# Side-chain swaps in an antibody Fv against a Sulfurovum beta-lactamase

The starting design is an antibody Fv that sits across a mostly helical surface of a beta-lactamase from an unclassified Sulfurovum.

Target sequence, possibly a single domain: MATLQEAIDAFNNNELELSFKLFHELKSTNDADVLFYIGLHYKEGYGTAVDMDNALYYWKKANNKGSLDAKYRLLEITQTTSQCCKN

Starting design: VH: EVKLLESGGGLVKPGGSLKLSCTASGIKFKFFAMSWVRQIPEKRLEWVASIGDRGTAFYPDSVAGRFTISRDNVRNILYLQMSSLRSEDTALYYCARIFRLEYWGQGTLVTVSS VL: DIVMTQAAFSNPVTLGTSASISCRSTKSLVDSNGNNYLYWYLQKPGQSPQLLIYQNSNRFSGVPNRFSSSGSGTDFTLRISRVEAEDVGVYYCAQLLQIPVTFGGGTKLEIK

The two are predicted to dock like this:
């Protein structure tokens, strides 16, 4: 099984098909940051087709596991919607 | 290897303004929330700003309305525009990603003195 | 705001023995999903802070397993089972549950 650092290194080095494969190997750990990165891959189409529904799904899972990166990303999305409707 | 390098610190009079910069390399900067954290010499750390990857900014009451965090995702630069500076803003300012996948710069010193 | 409280100094320790550093928060750091938002940082002399422990129970990459953290939702202890000379510095706890993010005042680890 790959380590989280190995997956992040592939991501940072633009080895994006490898990055997607490595993060998916780590998915079974339910690590919050692994889930956040999977969401990034779906958002950007890194190693997969662009899929915003899956991106949001994985970011919500990441947030439920304590990912602060996912939390801020979801807050930005809801804040834009809330700003439109709350005032 | 991820590197964060702050610059733009210096001596400034109370009421003055200063803009800090932080260059980032070795990461895909645009995907991550970034923060400024300051440290008063030999004292506690204080979070002063965060910005999400889409540009939404968060501040504590101590700096709200005086500091503006911003980012340039093309050049991988994080900024902190400081205005209405006070002596209590004197500190070493770190560019940081303080979450689990954390990185800190070396800091840039801001001194606010008459 | 959540206040994080630490003693400024640990009891001095002999190299190779255990040290404990306490941290207390004014509010539980555990969310409704059971996630703990306590973080520990070490600042060695002349260096930037470095992450040691995230979410109370997880060592950051490269951190030796002699570092561990335990505690309830408001009372936390960082343990160092075999203190080495390189462990000297100031240890900060922090809460990342809510904005504003807040840090403890730091505890300096001293060697006899």

Binder residues carry the prefix H: (heavy) or L: (light), target residues have none, and numbering is sequential along each chain. All structures and binding changes are computed predictions, with nothing measured in the lab.

H:F31 rests against F11, L40, E44 and Y46, while CDR-H2 gathers around E76. Salt bridges join H:D53 to R73, H:R97 to D69, and H:R100 to D31 and D33. H:F99 and the light chain cover L68 and Y72. Each variant is built on the running best, initially this design, and compared with it.

## 1. H:F31->N/H:G55->S

H:F31 contacts F11, L40, E44 and Y46, and the H:G55 backbone hydrogen-bonds to E76. The variant is predicted to bind about as well and is not kept. Asparagine gives up F11 but hydrogen-bonds to E44 and Y46, perhaps an even trade, while serine preserves the backbone bond.

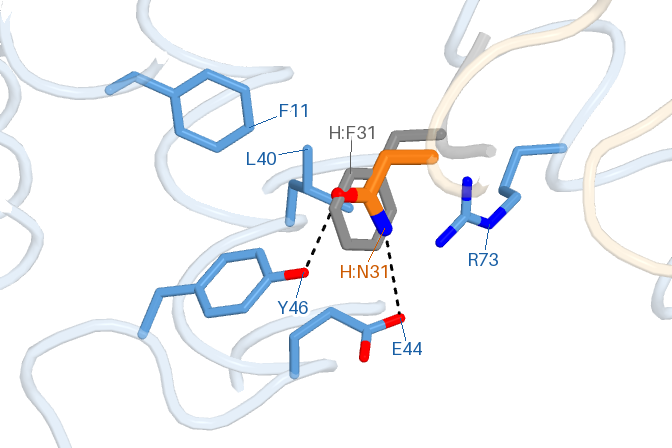
H:F31->N with F11, L40, E44 and Y46, showing the old side chain in gray, the new in orange and target residues in blue. Each close-up shows one of several predicted models, with close polar atoms joined by dashes; some don't hold up in repeat predictions, and the text doesn't count them.

## 2. H:G52->Y/L:Y37->R

H:G52 grazes E76, and L:Y37 lies against G66 and L68. These swaps are predicted to impair binding severely. The new tyrosine reaches Y72, which H:F99 loses, and the arginine finds no stable partner. Crowding at Y72, lost aromatic packing or both may be responsible.

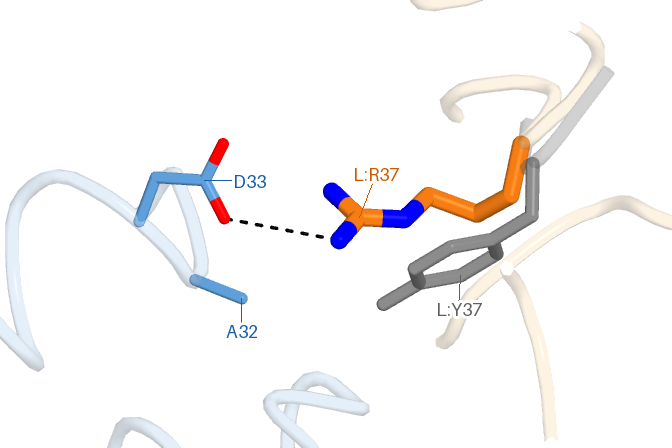
L:Y37->R with A32 and D33, the old binder overlaid on the new pose.

## 3. H:F31->V/H:F32->Y

H:F31 occupies the patch around L40, and H:F32 touches F36 and Y37. Predicted binding is essentially unchanged, so the starting design stays. Valine retains F11, L40 and Y46, suggesting that a ring is unnecessary here. Tyrosine exchanges the F36 contact for a hydrogen bond to Y37.

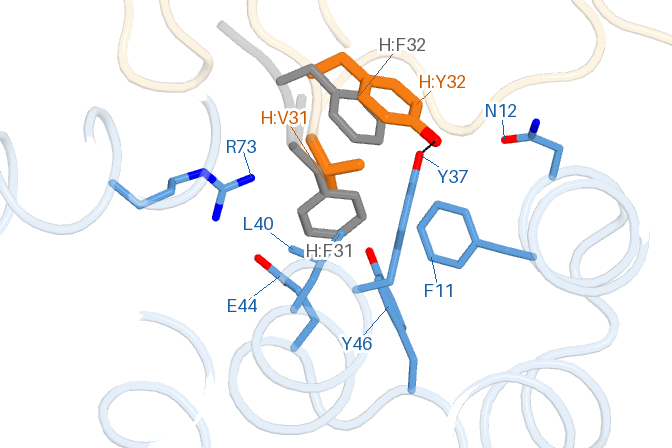
H:F31->V/H:F32->Y with F11, Y37, L40 and Y46.

## 4. H:F32->K/L:Q55->Y/L:L96->W

H:F32 meets F36 and Y37, L:Q55 skims K65 and G66, and L:L96 rests on L68. The variant is predicted to bind far worse. It cannot be placed reliably, so contacts offer no explanation, although a charge among aromatic rings or added bulk could be costly.

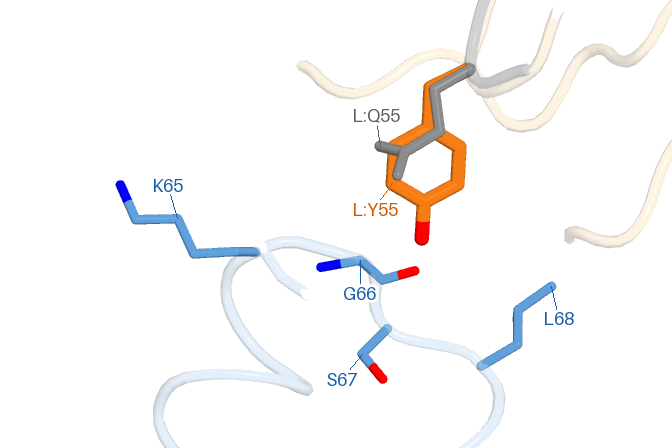
L:Q55->Y with K65, G66 and L68, overlaid on the earlier pose.

## 5. H:F32->Y/H:F58->Y

H:F32 lies against F36 and Y37, whereas H:F58 has no consistent partner. The pair is predicted to improve binding and becomes the running best. H:Y32 hydrogen-bonds to Y37, and H:Y58 brushes Y72, L75 and E76. Both hydroxyls may suit this partly polar surface, but neither swap is tested alone.

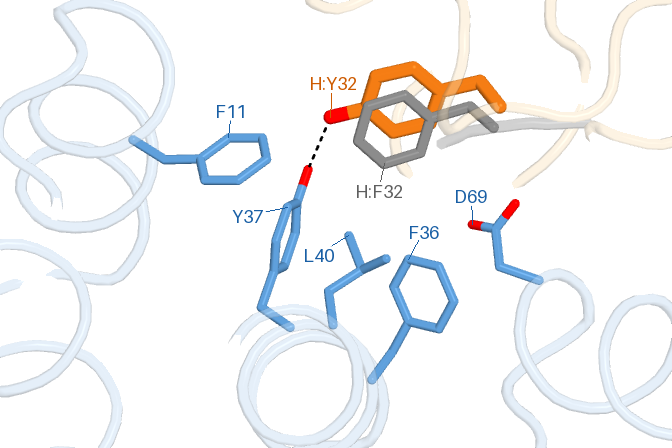
H:F32->Y with F36, Y37 and L40.

## 6. H:G52->N/H:L101->K/L:I99->G

H:G52 borders E76, H:L101 contacts I8 and Y37, and L:I99 touches Y72. Together the swaps are predicted to impair binding greatly. No dependable complex emerges, so the loss of hydrophobic side chains is only a plausible cause.

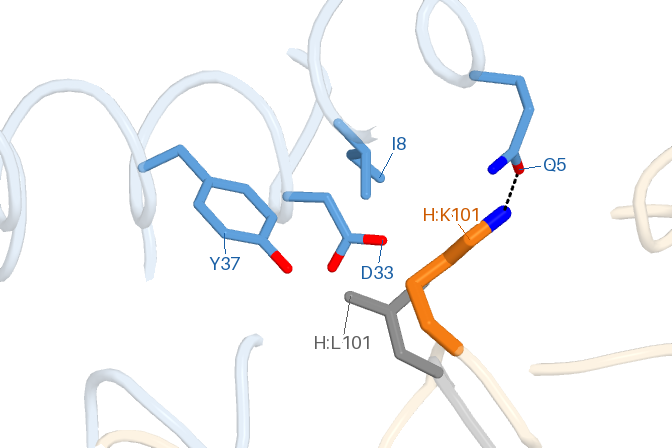
H:L101->K with I8, D33 and Y37.

## 7. H:I27->S/H:D53->Q/L:Q55->Y

H:I27 grazes N12, H:D53 pairs with R73 near E76, and L:Q55 now hydrogen-bonds to the G66 backbone. This combination is predicted to bind much worse. Its placement is uncertain, though glutamine cannot preserve the salt bridge and tyrosine may fit poorly against G66.

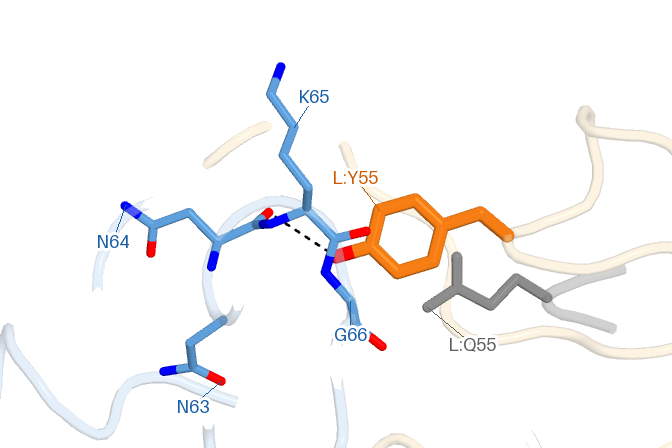
L:Q55->Y with N64, K65 and G66.

## 8. L:N33->E/L:I99->L

L:N33 lightly touches N64, and L:I99 leans on Y72. The swaps are predicted to impair binding. Glutamate remains peripheral, while leucine hardly reaches Y72, suggesting that side-chain shape matters there as well as hydrophobicity. The added charge could also contribute.

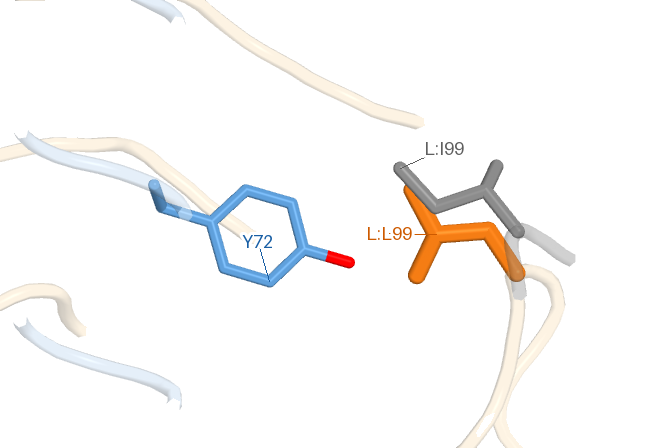
L:I99->L with Y72.

## 9. H:K28->H/H:F31->Y

H:K28 contacts F11 and N12 and hydrogen-bonds to N14. H:F31 covers the L40 patch, its backbone bonded to R73. The variant is predicted to bind worse. Histidine adds a hydrogen bond to the F11 backbone and tyrosine bonds to Y46, but the R73 bond disappears, as does that between L:L97 and K71. The new rings may nudge the binder out of position.

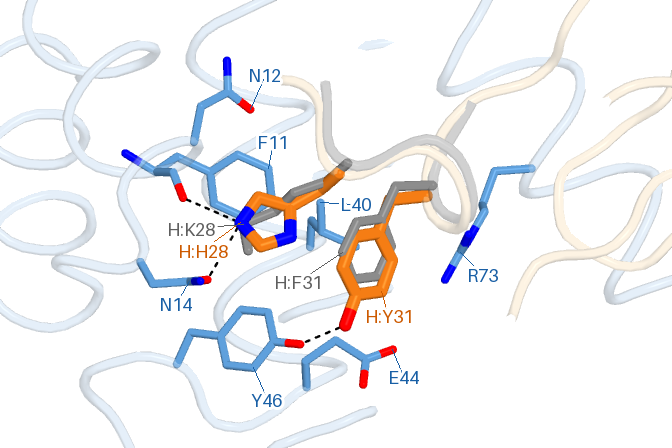
H:K28->H/H:F31->Y with F11, N14, Y46 and R73.

## 10. H:Y32->S/H:G52->R/L:Y37->R

H:Y32 hydrogen-bonds to target Y37, H:G52 skims E76, and L:Y37 covers G66 and L68. The result is predicted to bind far worse. Without a trustworthy structure the cause is open, although the swaps both remove aromatic packing and introduce bulky charges.

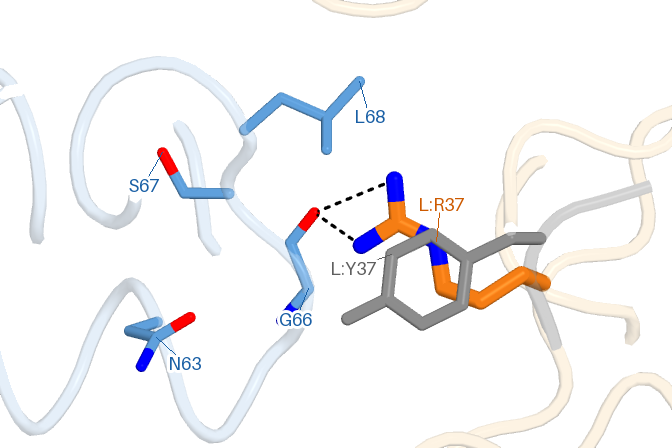
L:Y37->R with G66, S67 and L68.

## 11. H:Y32->I/H:R97->H

H:Y32 bonds to Y37, and H:R97 forms a salt bridge with D69. Replacing both is predicted to impair binding. The new residues only graze those partners, and L:L97 loses its bond to K71. Histidine, shorter and mostly neutral, is probably a poor substitute for arginine opposite an aspartate.

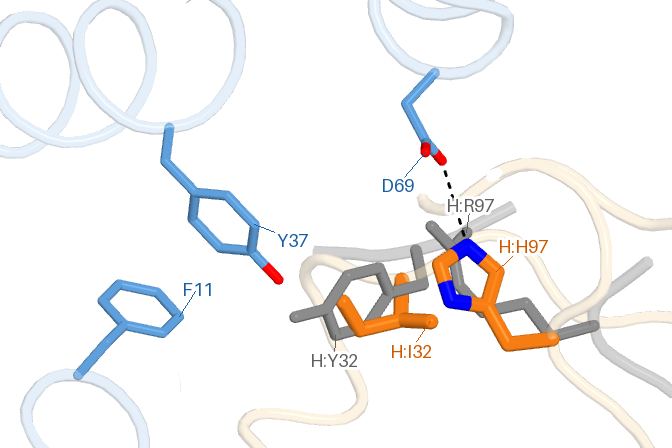
H:Y32->I/H:R97->H with F11, Y37 and D69.

## 12. H:F31->V/H:Y32->Q/H:R54->S

H:F31 fills the L40 patch, H:Y32 bonds to Y37, and H:R54 touches E76 close to the positive K43 and R73. The variant is predicted to bind better and becomes the running best. Valine keeps the ring's contacts, and serine hydrogen-bonds to E76. Glutamine only brushes F11 and R73, H:L101 leaves I8 and Y37, and H:T56 loses its backbone bond to E76. Relief of charge repulsion may outweigh these losses, though no swap is isolated.

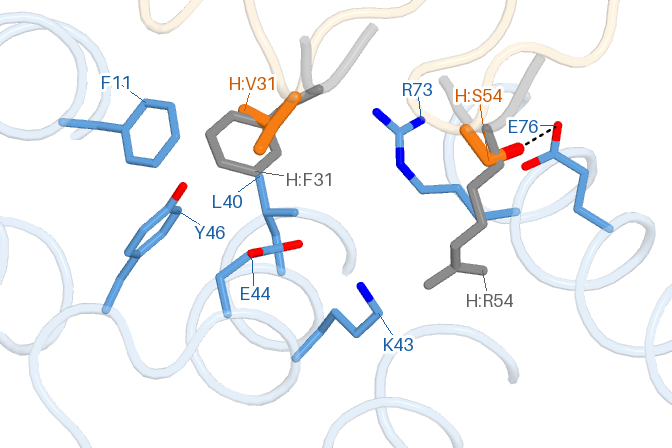
H:F31->V/H:R54->S with L40, K43, R73 and E76.

## 13. H:T56->I/L:N58->K

H:T56 rests against E76, while L:N58 makes no lasting contact. These swaps are predicted to improve binding, and both join the running best. Isoleucine extends its packing to Q79, lysine forms a salt bridge with D31, and H:S54 settles against E76. Added packing, charge pairing or both could explain the gain.

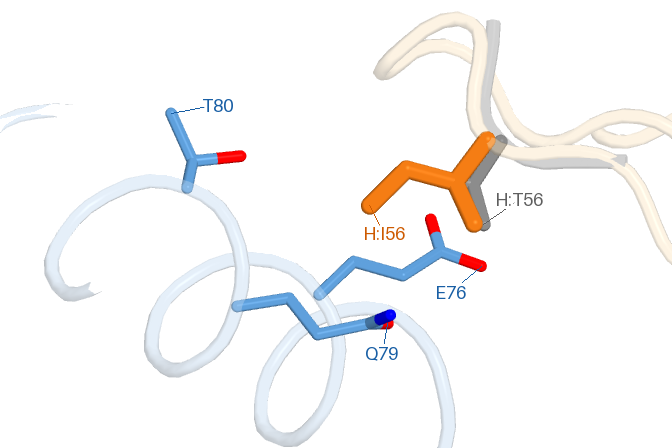
H:T56->I with E76, Q79 and T80.

## 14. L:Y37->L/L:Y39->S/L:F60->Y

L:Y37 covers G66 and L68, while L:Y39 grazes L68 and L:F60 grazes Q5. Predicted binding is about the same, and the running best stands. Leucine retains G66, and light-chain packing on L68 recedes. New contacts, including H:R100 against D33 and L:N33 against N64, may compensate.

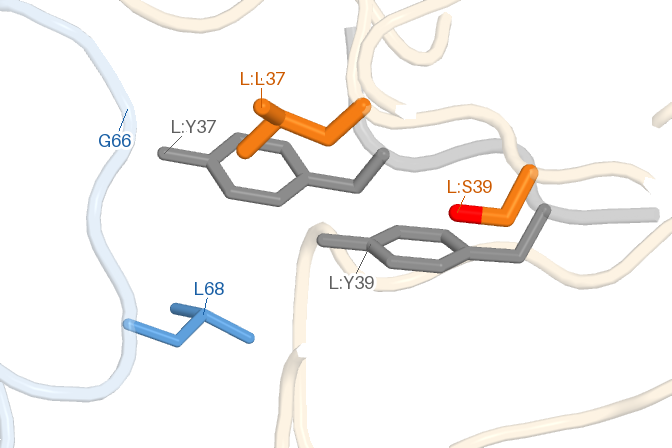
L:Y37->L/L:Y39->S with G66 and L68.

## 15. H:G26->S/H:K30->M

H:G26 and H:K30 make only glancing contact with N12 and Y46, respectively. The variant is predicted to bind far worse. Serine hydrogen-bonds to the N12 backbone, but methionine has no partner, H:V31 loses F11, and the L:K58 salt bridge breaks. Local contacts hardly explain so large a drop; altered loop shape or lost positive charge might.

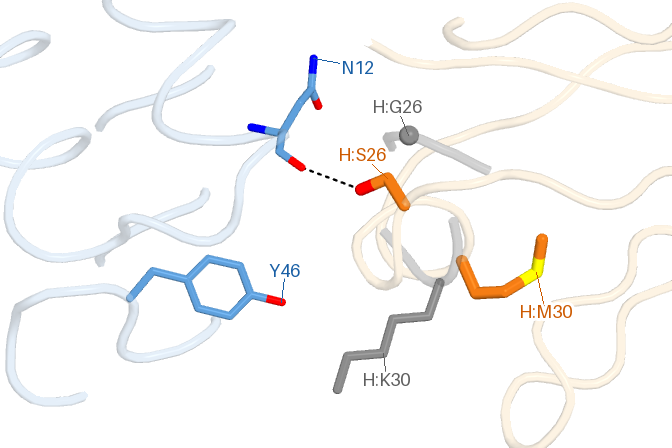
H:G26->S/H:K30->M with N12 and Y46.

## 16. H:Y58->D/H:Y103->Q/L:N33->S

H:Y58 now lies against Y72 and hydrogen-bonds to E76. H:Y103 skims Q5, I8 and N12, and L:N33 borders N64. The swaps are predicted to impair binding sharply. Serine bonds to N64, but both new heavy-chain residues disengage, and the H:R97 and L:K58 salt bridges vanish. Aspartate lacks the ring and may be repelled by E76.

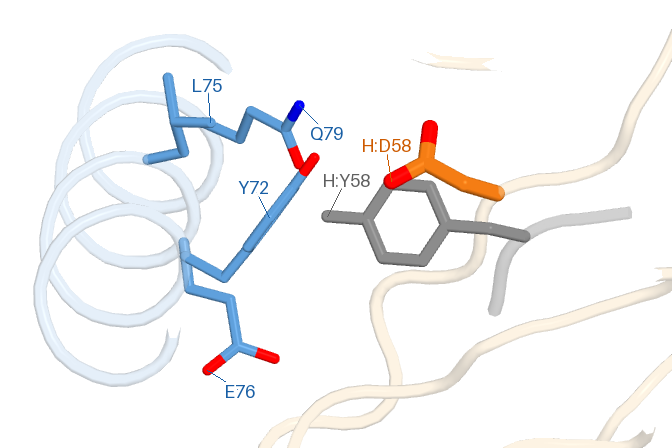
H:Y58->D with Y72, L75 and E76.

## 17. H:G52->R/H:S54->N/L:L96->V

H:G52 grazes E76, H:S54 hydrogen-bonds to it, and L:L96 contacts L68. This variant is predicted to bind much worse. Arginine gains Y72 and a salt bridge with E76, and the other swaps keep their partners, yet H:V31 loses Y46 and H:I56 loses Q79. Bulk in place of glycine may displace the surrounding loops.

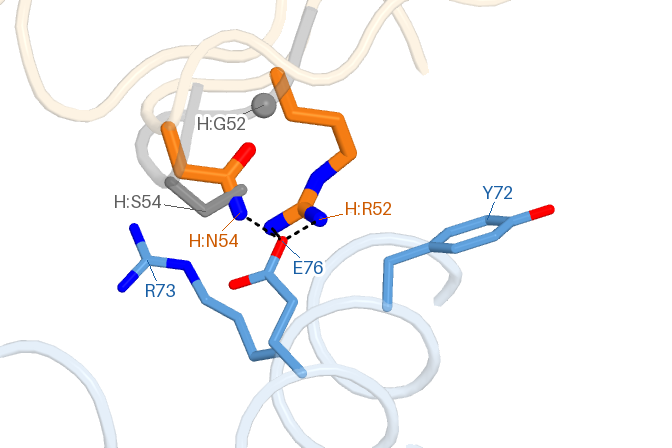
H:G52->R/H:S54->N with Y72, R73 and E76.

## The final design and what the target favors

Variant 13 is the overall best and is predicted to bind far better than the start, with a confidently modelled interface. It carries H:F31->V/H:F32->Q/H:R54->S/H:T56->I/H:F58->Y/L:N58->K.

Final design: VH: EVKLLESGGGLVKPGGSLKLSCTASGIKFKVQAMSWVRQIPEKRLEWVASIGDSGIAYYPDSVAGRFTISRDNVRNILYLQMSSLRSEDTALYYCARIFRLEYWGQGTLVTVSS VL: DIVMTQAAFSNPVTLGTSASISCRSTKSLVDSNGNNYLYWYLQKPGQSPQLLIYQNSKRFSGVPNRFSSSGSGTDFTLRISRVEAEDVGVYYCAQLLQIPVTFGGGTKLEIK

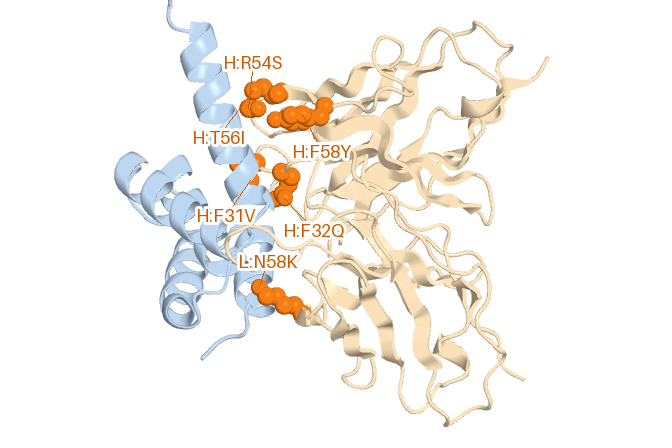
The final complex, with the target pale blue, the binder pale orange and side chains that differ from the start as orange spheres.

The predictions favor packing supported by complementary charges. H:V31 suffices for the F11, L40 and Y46 patch, with H:K28 alongside. Hydrophobic H:F99, L:Y37, L:L96 and L:I99 cover the stretch from G66 to Y72, and leucine is tolerated in place of L:Y37. Positive H:R97, H:R100 and L:K58 meet D69, D33 and D31, while negative H:D53 meets R73. Around E76, the favored set is a small polar H:S54, an aliphatic H:I56 and an aromatic, hydrogen-bonding H:Y58.

Because swaps always come in groups, the cautions are inferences. The predictions favor keeping H:G52 and possibly H:G26, and preserving the salt bridges. They argue against arginine at L:Y37, tyrosine at L:Q55, an acid at H:Y58, and new polar contacts that come at the cost of packing across the wider interface.